Binding the TGS domain-containing protein from Anaerolineae with a nanobody

Target sequence: MRFLEVHLTLHGILRDYLPRPAKGKTTLTLPEGATIEDVCEQLKIKQTVSAAVGGVQVENNHVLQDGDEVQMFRMIGGG

Starting nanobody, numbered sequentially along the chain: DVQLQASGGGSVQAGGSLRLSCVASQNISKFNPMGWYRQVPGSQRERVALIRDDITDYAGSVEGRFTISRDNAKNSIYLQMNNLKPEDSAVYYCRAEIYLSYWGQGTQVTVSS

Modelled complex:
């Protein structure tokens, strides 16, 4: 498998990185081996985020798998 | 606004071939990936083939039989389907992604025994 799909939910102000009809949710296609940081790069999210996969907090270098449920939150004040 | 028009479906006997086309209303070079999905009524939509930056990926059930291709000059992607089987019968949808997925309206493929 050369690509994976993740089910992304952006919360709060991060929803502004997607078109309004998405309502903060999209299925995003990434190359195999992609990380949380790669999601941010693809969506042009330059601010620091907090991320969870399957409801478990992960670091931004966490490697994603096909079908992962990913949630992202803005970190205020800490960058 | 992105519009996708899928075509090329039809009825064919098992072992036959069909070529699906999907034309976009905009320059397709900005969509990464593009691909084909299929759905039988009552089932979930299944990923069939993707193309991103000339790298292709296929469902195991179609690998070796189906080929996805892209023609930027015609704003189109194609799915060449060879050695068709009755289980390939479905509505085939093209998809394009840029932040959000855009879908064509589908084209029916029916493969008879």
């Amino acid at each position: 498998m050369r690509f994976l799909e993740v089910h992304l939910t952006l919360h709060g102000i991060l929803r502004d990185y997607l078109p309004r009809p998405a309502k903060g949710k999209t299925t995003l296609t990434l190359p195999e081996g992609a990380t949380i940081e790669d999601v941010c790069e693809q969506l042009k999210i330059k601010q620091t985020v907090s991320a969870a996969v399957g409801g478990v907090q992960v670091e931004n270098n966490h490697v994603l798998q096909d079908g992962d449920e990913v949630q992202m939150f803005r970190m205020i004040g800490g960058g | 606004d992105v519009q996708l028009q899928a075509s090329g479906g039809g009825s064919v006997q098992a072992g036959g071939s069909l070529r699906l086309s999907c034309v976009a209303s905009q320059n397709i070079s900005k969509f990464n990936p593009m691909g084909w999905y299929r759905q039988v009524p009552g089932s979930q939509r299944e990923r069939v083939a993707l193309i991103r930056d000339d790298i292709t990926d296929y469902a195991g059930s179609v690998e070796g039989r189906f080929t996805i291709s892209r023609d930027n000059a015609k704003n189109s992607i194609y799915l060449q389907m060879n050695n068709l089987k009755p289980e390939d019968s479905a509505v085939y949808y093209c998809r394009a992604e840029i932040y959000l997925s855009y879908w064509g309206q589908g084209t029916q493929v029916t493969v008879s025994s």

Every structure described here, and every gain, loss or lack of change, came from computation rather than measurement.

Round 1 made the edit D57Y in CDR2, and the modelled interface deteriorated. The aspartate had lain against the target's M1, R2 and F3 and hydrogen-bonded to the R2 backbone. The variant could not be placed reliably, perhaps because an aromatic ring was too bulky there.

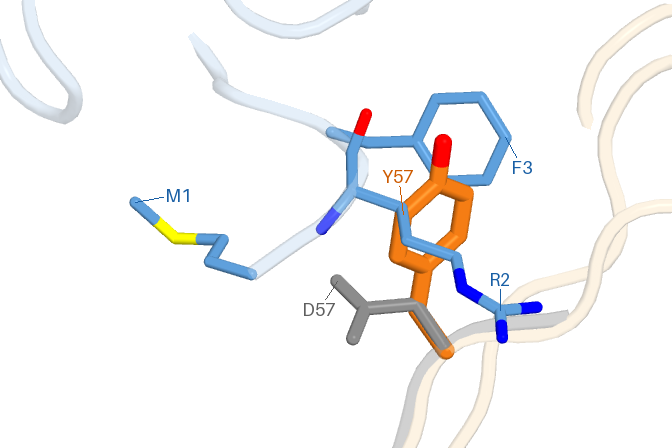
D57Y near the target's M1, R2 and F3, overlaid on the earlier pose, with the old side chain gray, the new one orange and target residues blue. The close-ups each come from a single predicted structure, whose polar contacts are dashed; the discussion ignores those that don't recur across predictions.

Round 2 combined P33L, E97W and S101G, giving what was expected to be a much weaker binder. P33 in CDR1 had rested on the target's T29, and E97 in CDR3 had hydrogen-bonded to that threonine's side chain and backbone. Tryptophan could hardly reproduce those bonds, but with no dependable pose and no edit tested alone, the cause remained open.

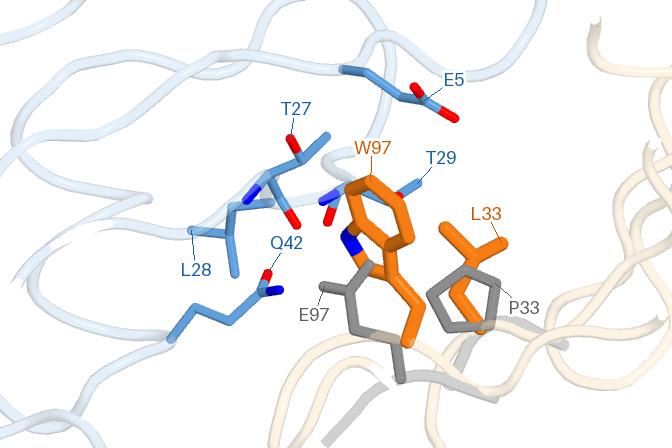
E97W and P33L, overlaid on the earlier pose, with the target's E5, T27, L28, T29 and Q42.

With R95L in round 3, the modelled interface deteriorated. This CDR3 arginine had formed a salt bridge with the target's E5 and hydrogen bonds with T29 and the T27 backbone. A leucine side chain can form neither kind of bond, and the variant's placement was uncertain.

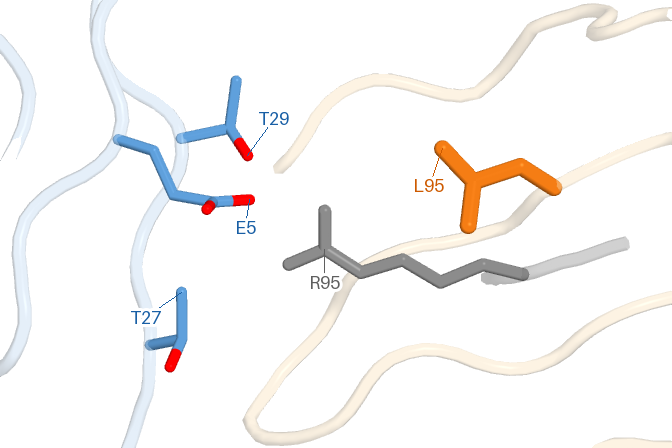
R95L with the target's E5, T27 and T29.

Round 4 tried R95Y, and the modelled interface held roughly steady. Tyrosine only grazed the target's T29, and the framework residues Y37 and R47 lost their bonds to the target's E5. The contacts did not explain this tolerance, but the arginine's charge was apparently dispensable.

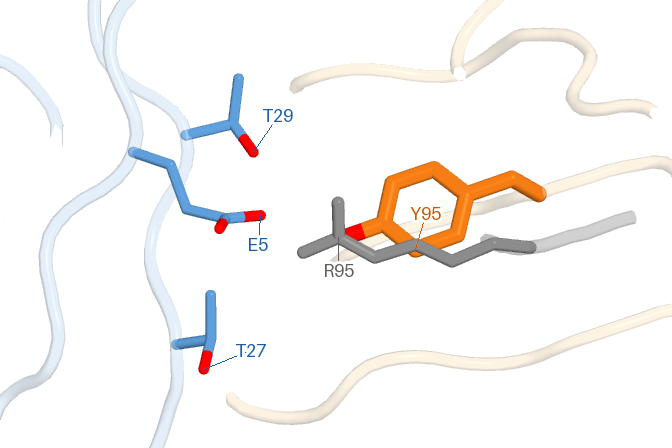
R95Y with the target's E5, T27 and T29.

L50I, in round 5, left predicted binding essentially unchanged. Both isomers leaned on the target's F3 from CDR2, suggesting that either aliphatic shape suited the ring. The starting design remained the running best.

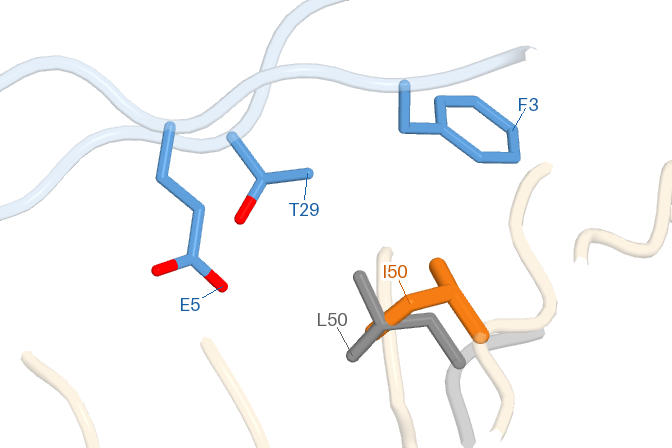
L50I with the target's F3, E5 and T29.

Round 6 introduced T56G, D57F and Y99R, and the modelled interface deteriorated sharply. T56 and D57 had hydrogen-bonded to the target's R2, while Y99 in CDR3 had lain against the target's P19 and L43. No reliable pose emerged. A more flexible backbone, a ring at 57 or a charge beside nonpolar residues could each have contributed.

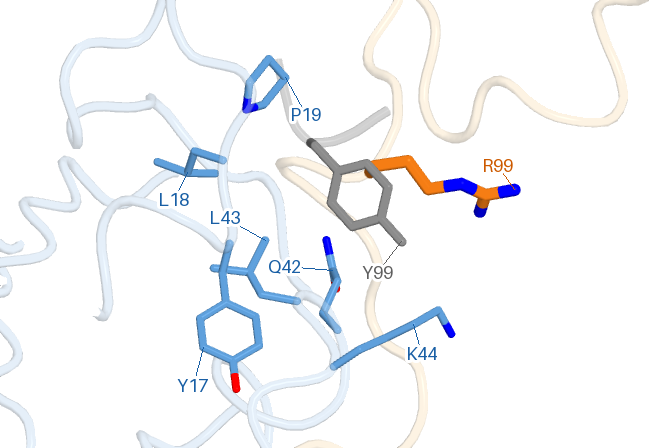
Y99R, overlaid on the earlier pose, with the target's Y17, L18, P19, Q42, L43 and K44.

Round 7 made L100I in CDR3, and the result was expected to be a stronger binder, becoming the running best. Leucine had touched the target's P19 and A22, whereas isoleucine touched only P19, and the binder's T56 lost its backbone bond to the target's R2. These losses did not account for the gain, though a β-branched residue may have steadied the loop.

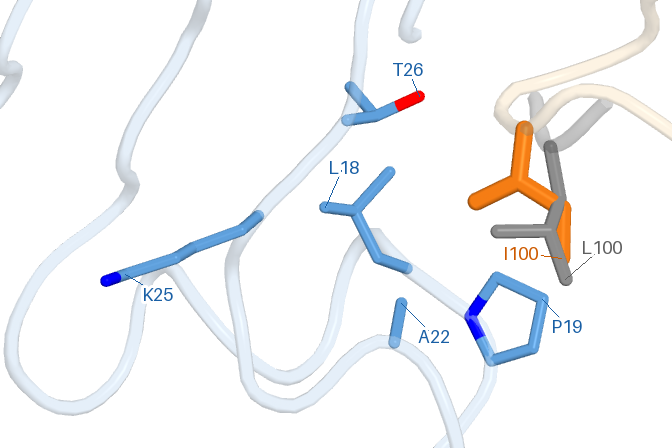
L100I with the target's L18, P19, A22, K25 and T26.

After R52W in round 8, the modelled interface improved, and the edit was carried forward. The CDR2 arginine had contacted the target's F3 and P31 and hydrogen-bonded to Q42 and the T29 backbone. Tryptophan gave up those bonds but lay against all of these residues. A broad ring probably covered this partly nonpolar patch better than a flexible, charged chain.

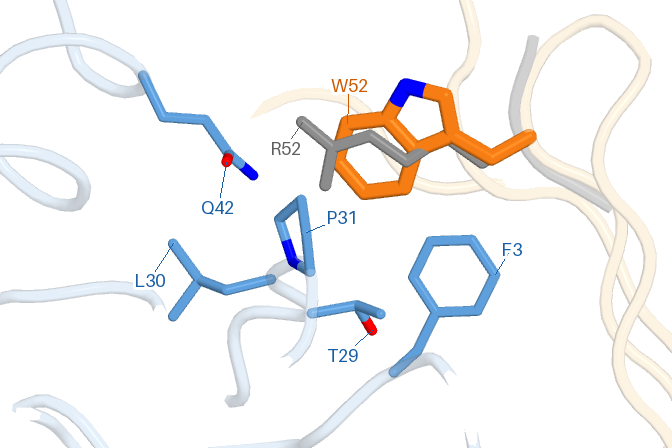
R52W with the target's F3, T29, L30, P31 and Q42.

Round 9 tested W52V, which was expected to bind far more weakly. Valine reached only the target's F3, and the binder's E97 lost its hold on the target's L28 and the T29 backbone. New contacts elsewhere did not compensate, implying that position 52 needed reach as well as hydrophobicity.

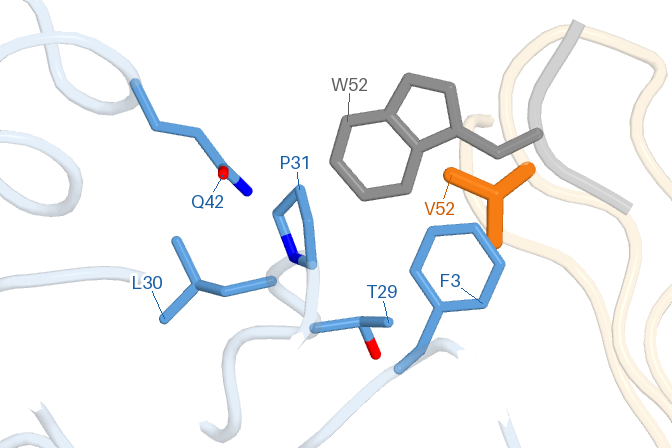
W52V with the target's F3, T29, L30, P31 and Q42.

Round 10 brought together L50F, I98D and Y99F, with little net change in the modelled interface. F50 met the target's T29 instead of F3, and F99 added the target's L18 and K44 to its contact with L43. Position 98 in CDR3 had no lasting target contact before or after. Opposing effects could have cancelled, and the set was not kept.

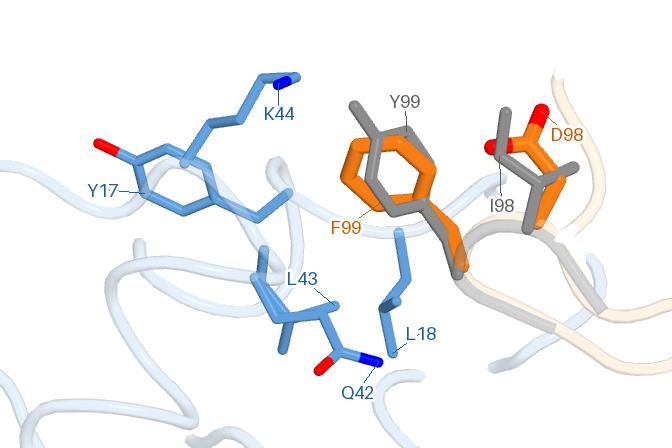
Y99F and I98D with the target's Y17, L18, Q42, L43 and K44.

In round 11, I98D alone improved the modelled interface and gave a new running best. The aspartate made no persistent contact with the target, so any benefit was presumably indirect, perhaps through the shape of CDR3. Elsewhere, the binder's Y37 settled against the target's E5, D57 bonded to the target's F3 backbone and Y99 reached the target's L18, although W52 slipped off the target's P31.

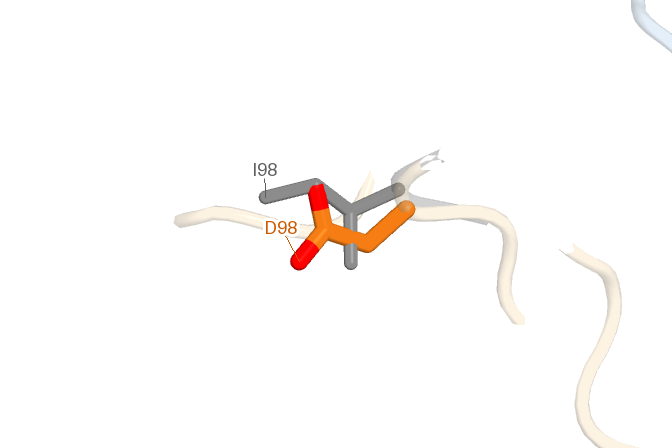
I98D, with no target residue close enough to be drawn.

Round 12 applied L50F by itself, and the modelled interface deteriorated markedly. Position 50 again exchanged the target's F3 for T29, and the salt bridge from the binder's R47 to the target's E5 again disappeared. The ring seemed to fit poorly where leucine or isoleucine had served, a cost that I98D may have masked in round 10.

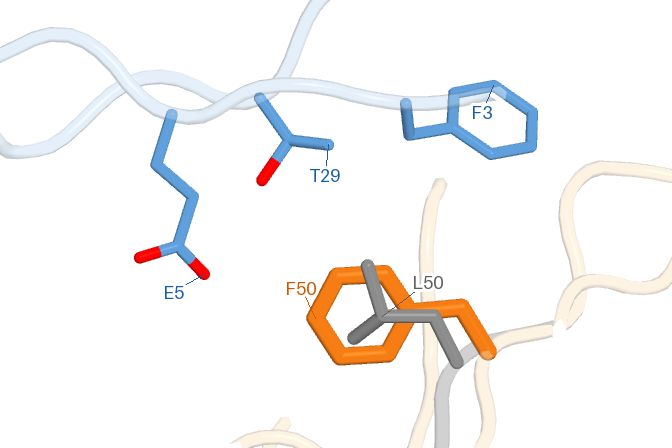
L50F with the target's F3, E5 and T29.

Y99F alone, in round 13, was expected to bind about as well as the running best and was not adopted. Phenylalanine preserved the contacts with the target's L18 and L43 and the backbone bond to the target's T26, while also reaching K44. The tyrosine hydroxyl apparently added little.

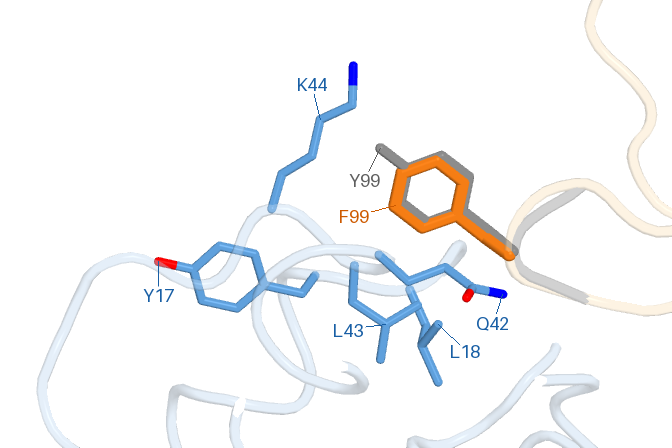
Y99F with the target's Y17, L18, Q42, L43 and K44.

Round 14 joined D57P, Y99F and S101P, and the modelled interface improved, so all three were carried forward. P57 touched only the target's F3, giving up the aspartate's hydrogen bonds, and P101, like serine, merely brushed the target's T26 and T27. The binder's W52 gained the target's L30 and P31, and E97 bonded to the target's Q42, while R95 lost its salt bridge. Since Y99F alone had been neutral, the prolines may have helped by stiffening their loops, but neither was tested separately.

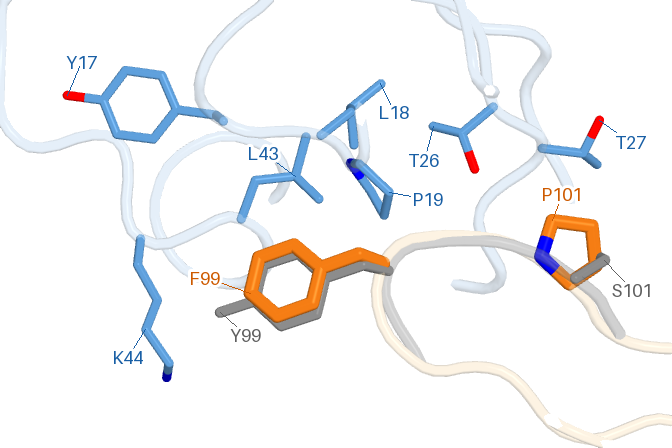
Y99F and S101P with the target's Y17, L18, P19, T26, T27, L43 and K44.

Round 15 made I100P, and a much weaker binder was expected. Isoleucine had rested against the target's P19, while the proline variant had no trustworthy pose. Proline restricts the backbone and removes its amide hydrogen, which may have distorted CDR3 here.

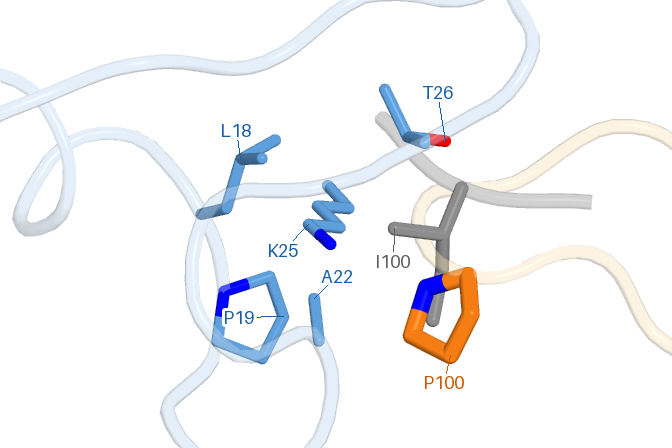
I100P with the target's L18, P19, A22, K25 and T26.

With P101L in round 16, the modelled interface deteriorated substantially. Leucine pressed against the target's T27, which proline had only skimmed. The binder's R95 regained its salt bridge to the target's E5 but lost its bond to the T27 backbone. The larger, more flexible residue may have disturbed the fit along this strand.

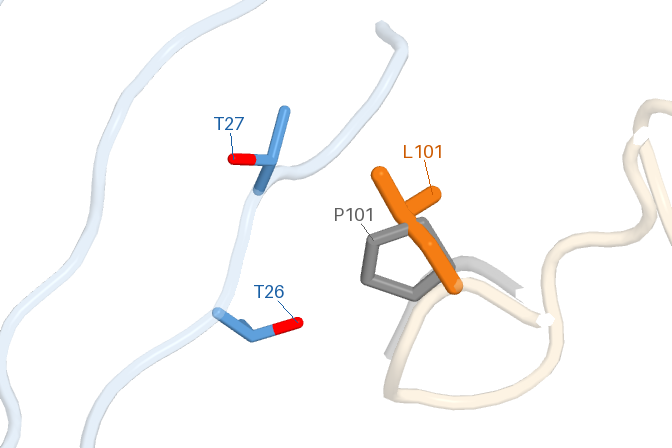
P101L with the target's T26 and T27.

Round 17 tested F99N, which was expected to be a far weaker binder. Asparagine kept the backbone bond to the target's T26 and the contact with L43, but no longer reached L18 or K44. A small polar amide probably left bare a surface that either aromatic ring had covered.

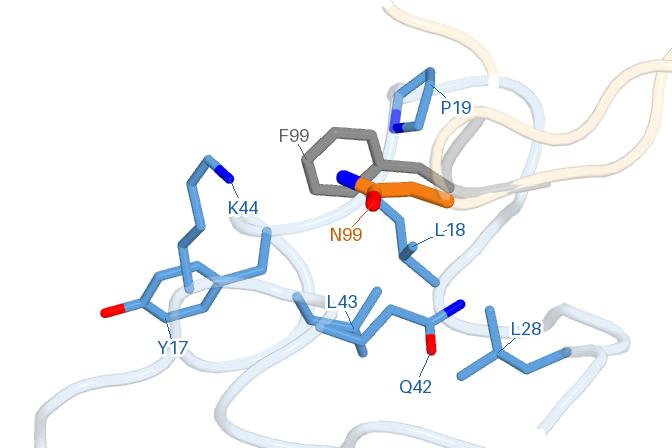
F99N with the target's Y17, L18, P19, L28, Q42, L43 and K44.

The best design overall came from round 14 and carried R52W, D57P, I98D, Y99F, L100I and S101P. Its interface was confidently modelled, and it was expected to be a much stronger binder than the starting nanobody.

Final sequence: DVQLQASGGGSVQAGGSLRLSCVASQNISKFNPMGWYRQVPGSQRERVALIWDDITPYAGSVEGRFTISRDNAKNSIYLQMNNLKPEDSAVYYCRAEDFIPYWGQGTQVTVSS

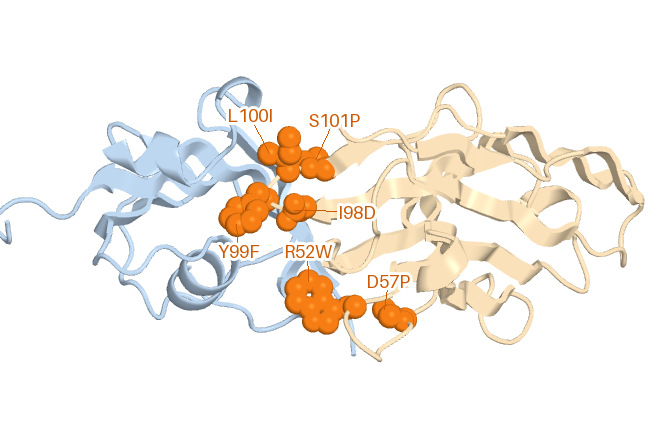
The final complex, with the target pale blue, the binder pale orange and the side chains that differ from the start shown as orange spheres.

For this target, the predictions favored nonpolar cover around a polar centre. The binder's cover came from tryptophan at 52 over the target's F3 and T29 to P31, leucine or isoleucine at 50 against F3, an aromatic ring at 99 against L18 and L43, and isoleucine at 100 against P19. At the centre, the binder's Y37 and R47 held the target's E5, while R95 and E97 hydrogen-bonded along the target's T27 to T29 strand, although tyrosine was tolerated at 95. Aspartate was preferred to isoleucine at 98 despite lacking direct contact, and prolines at 57 and 101 were favored as part of a combined change.

The predictions argued against short side chains such as valine at 52 or asparagine at 99, aromatic bulk at 50 or 57, leucine at 95 or 101, and proline at 100.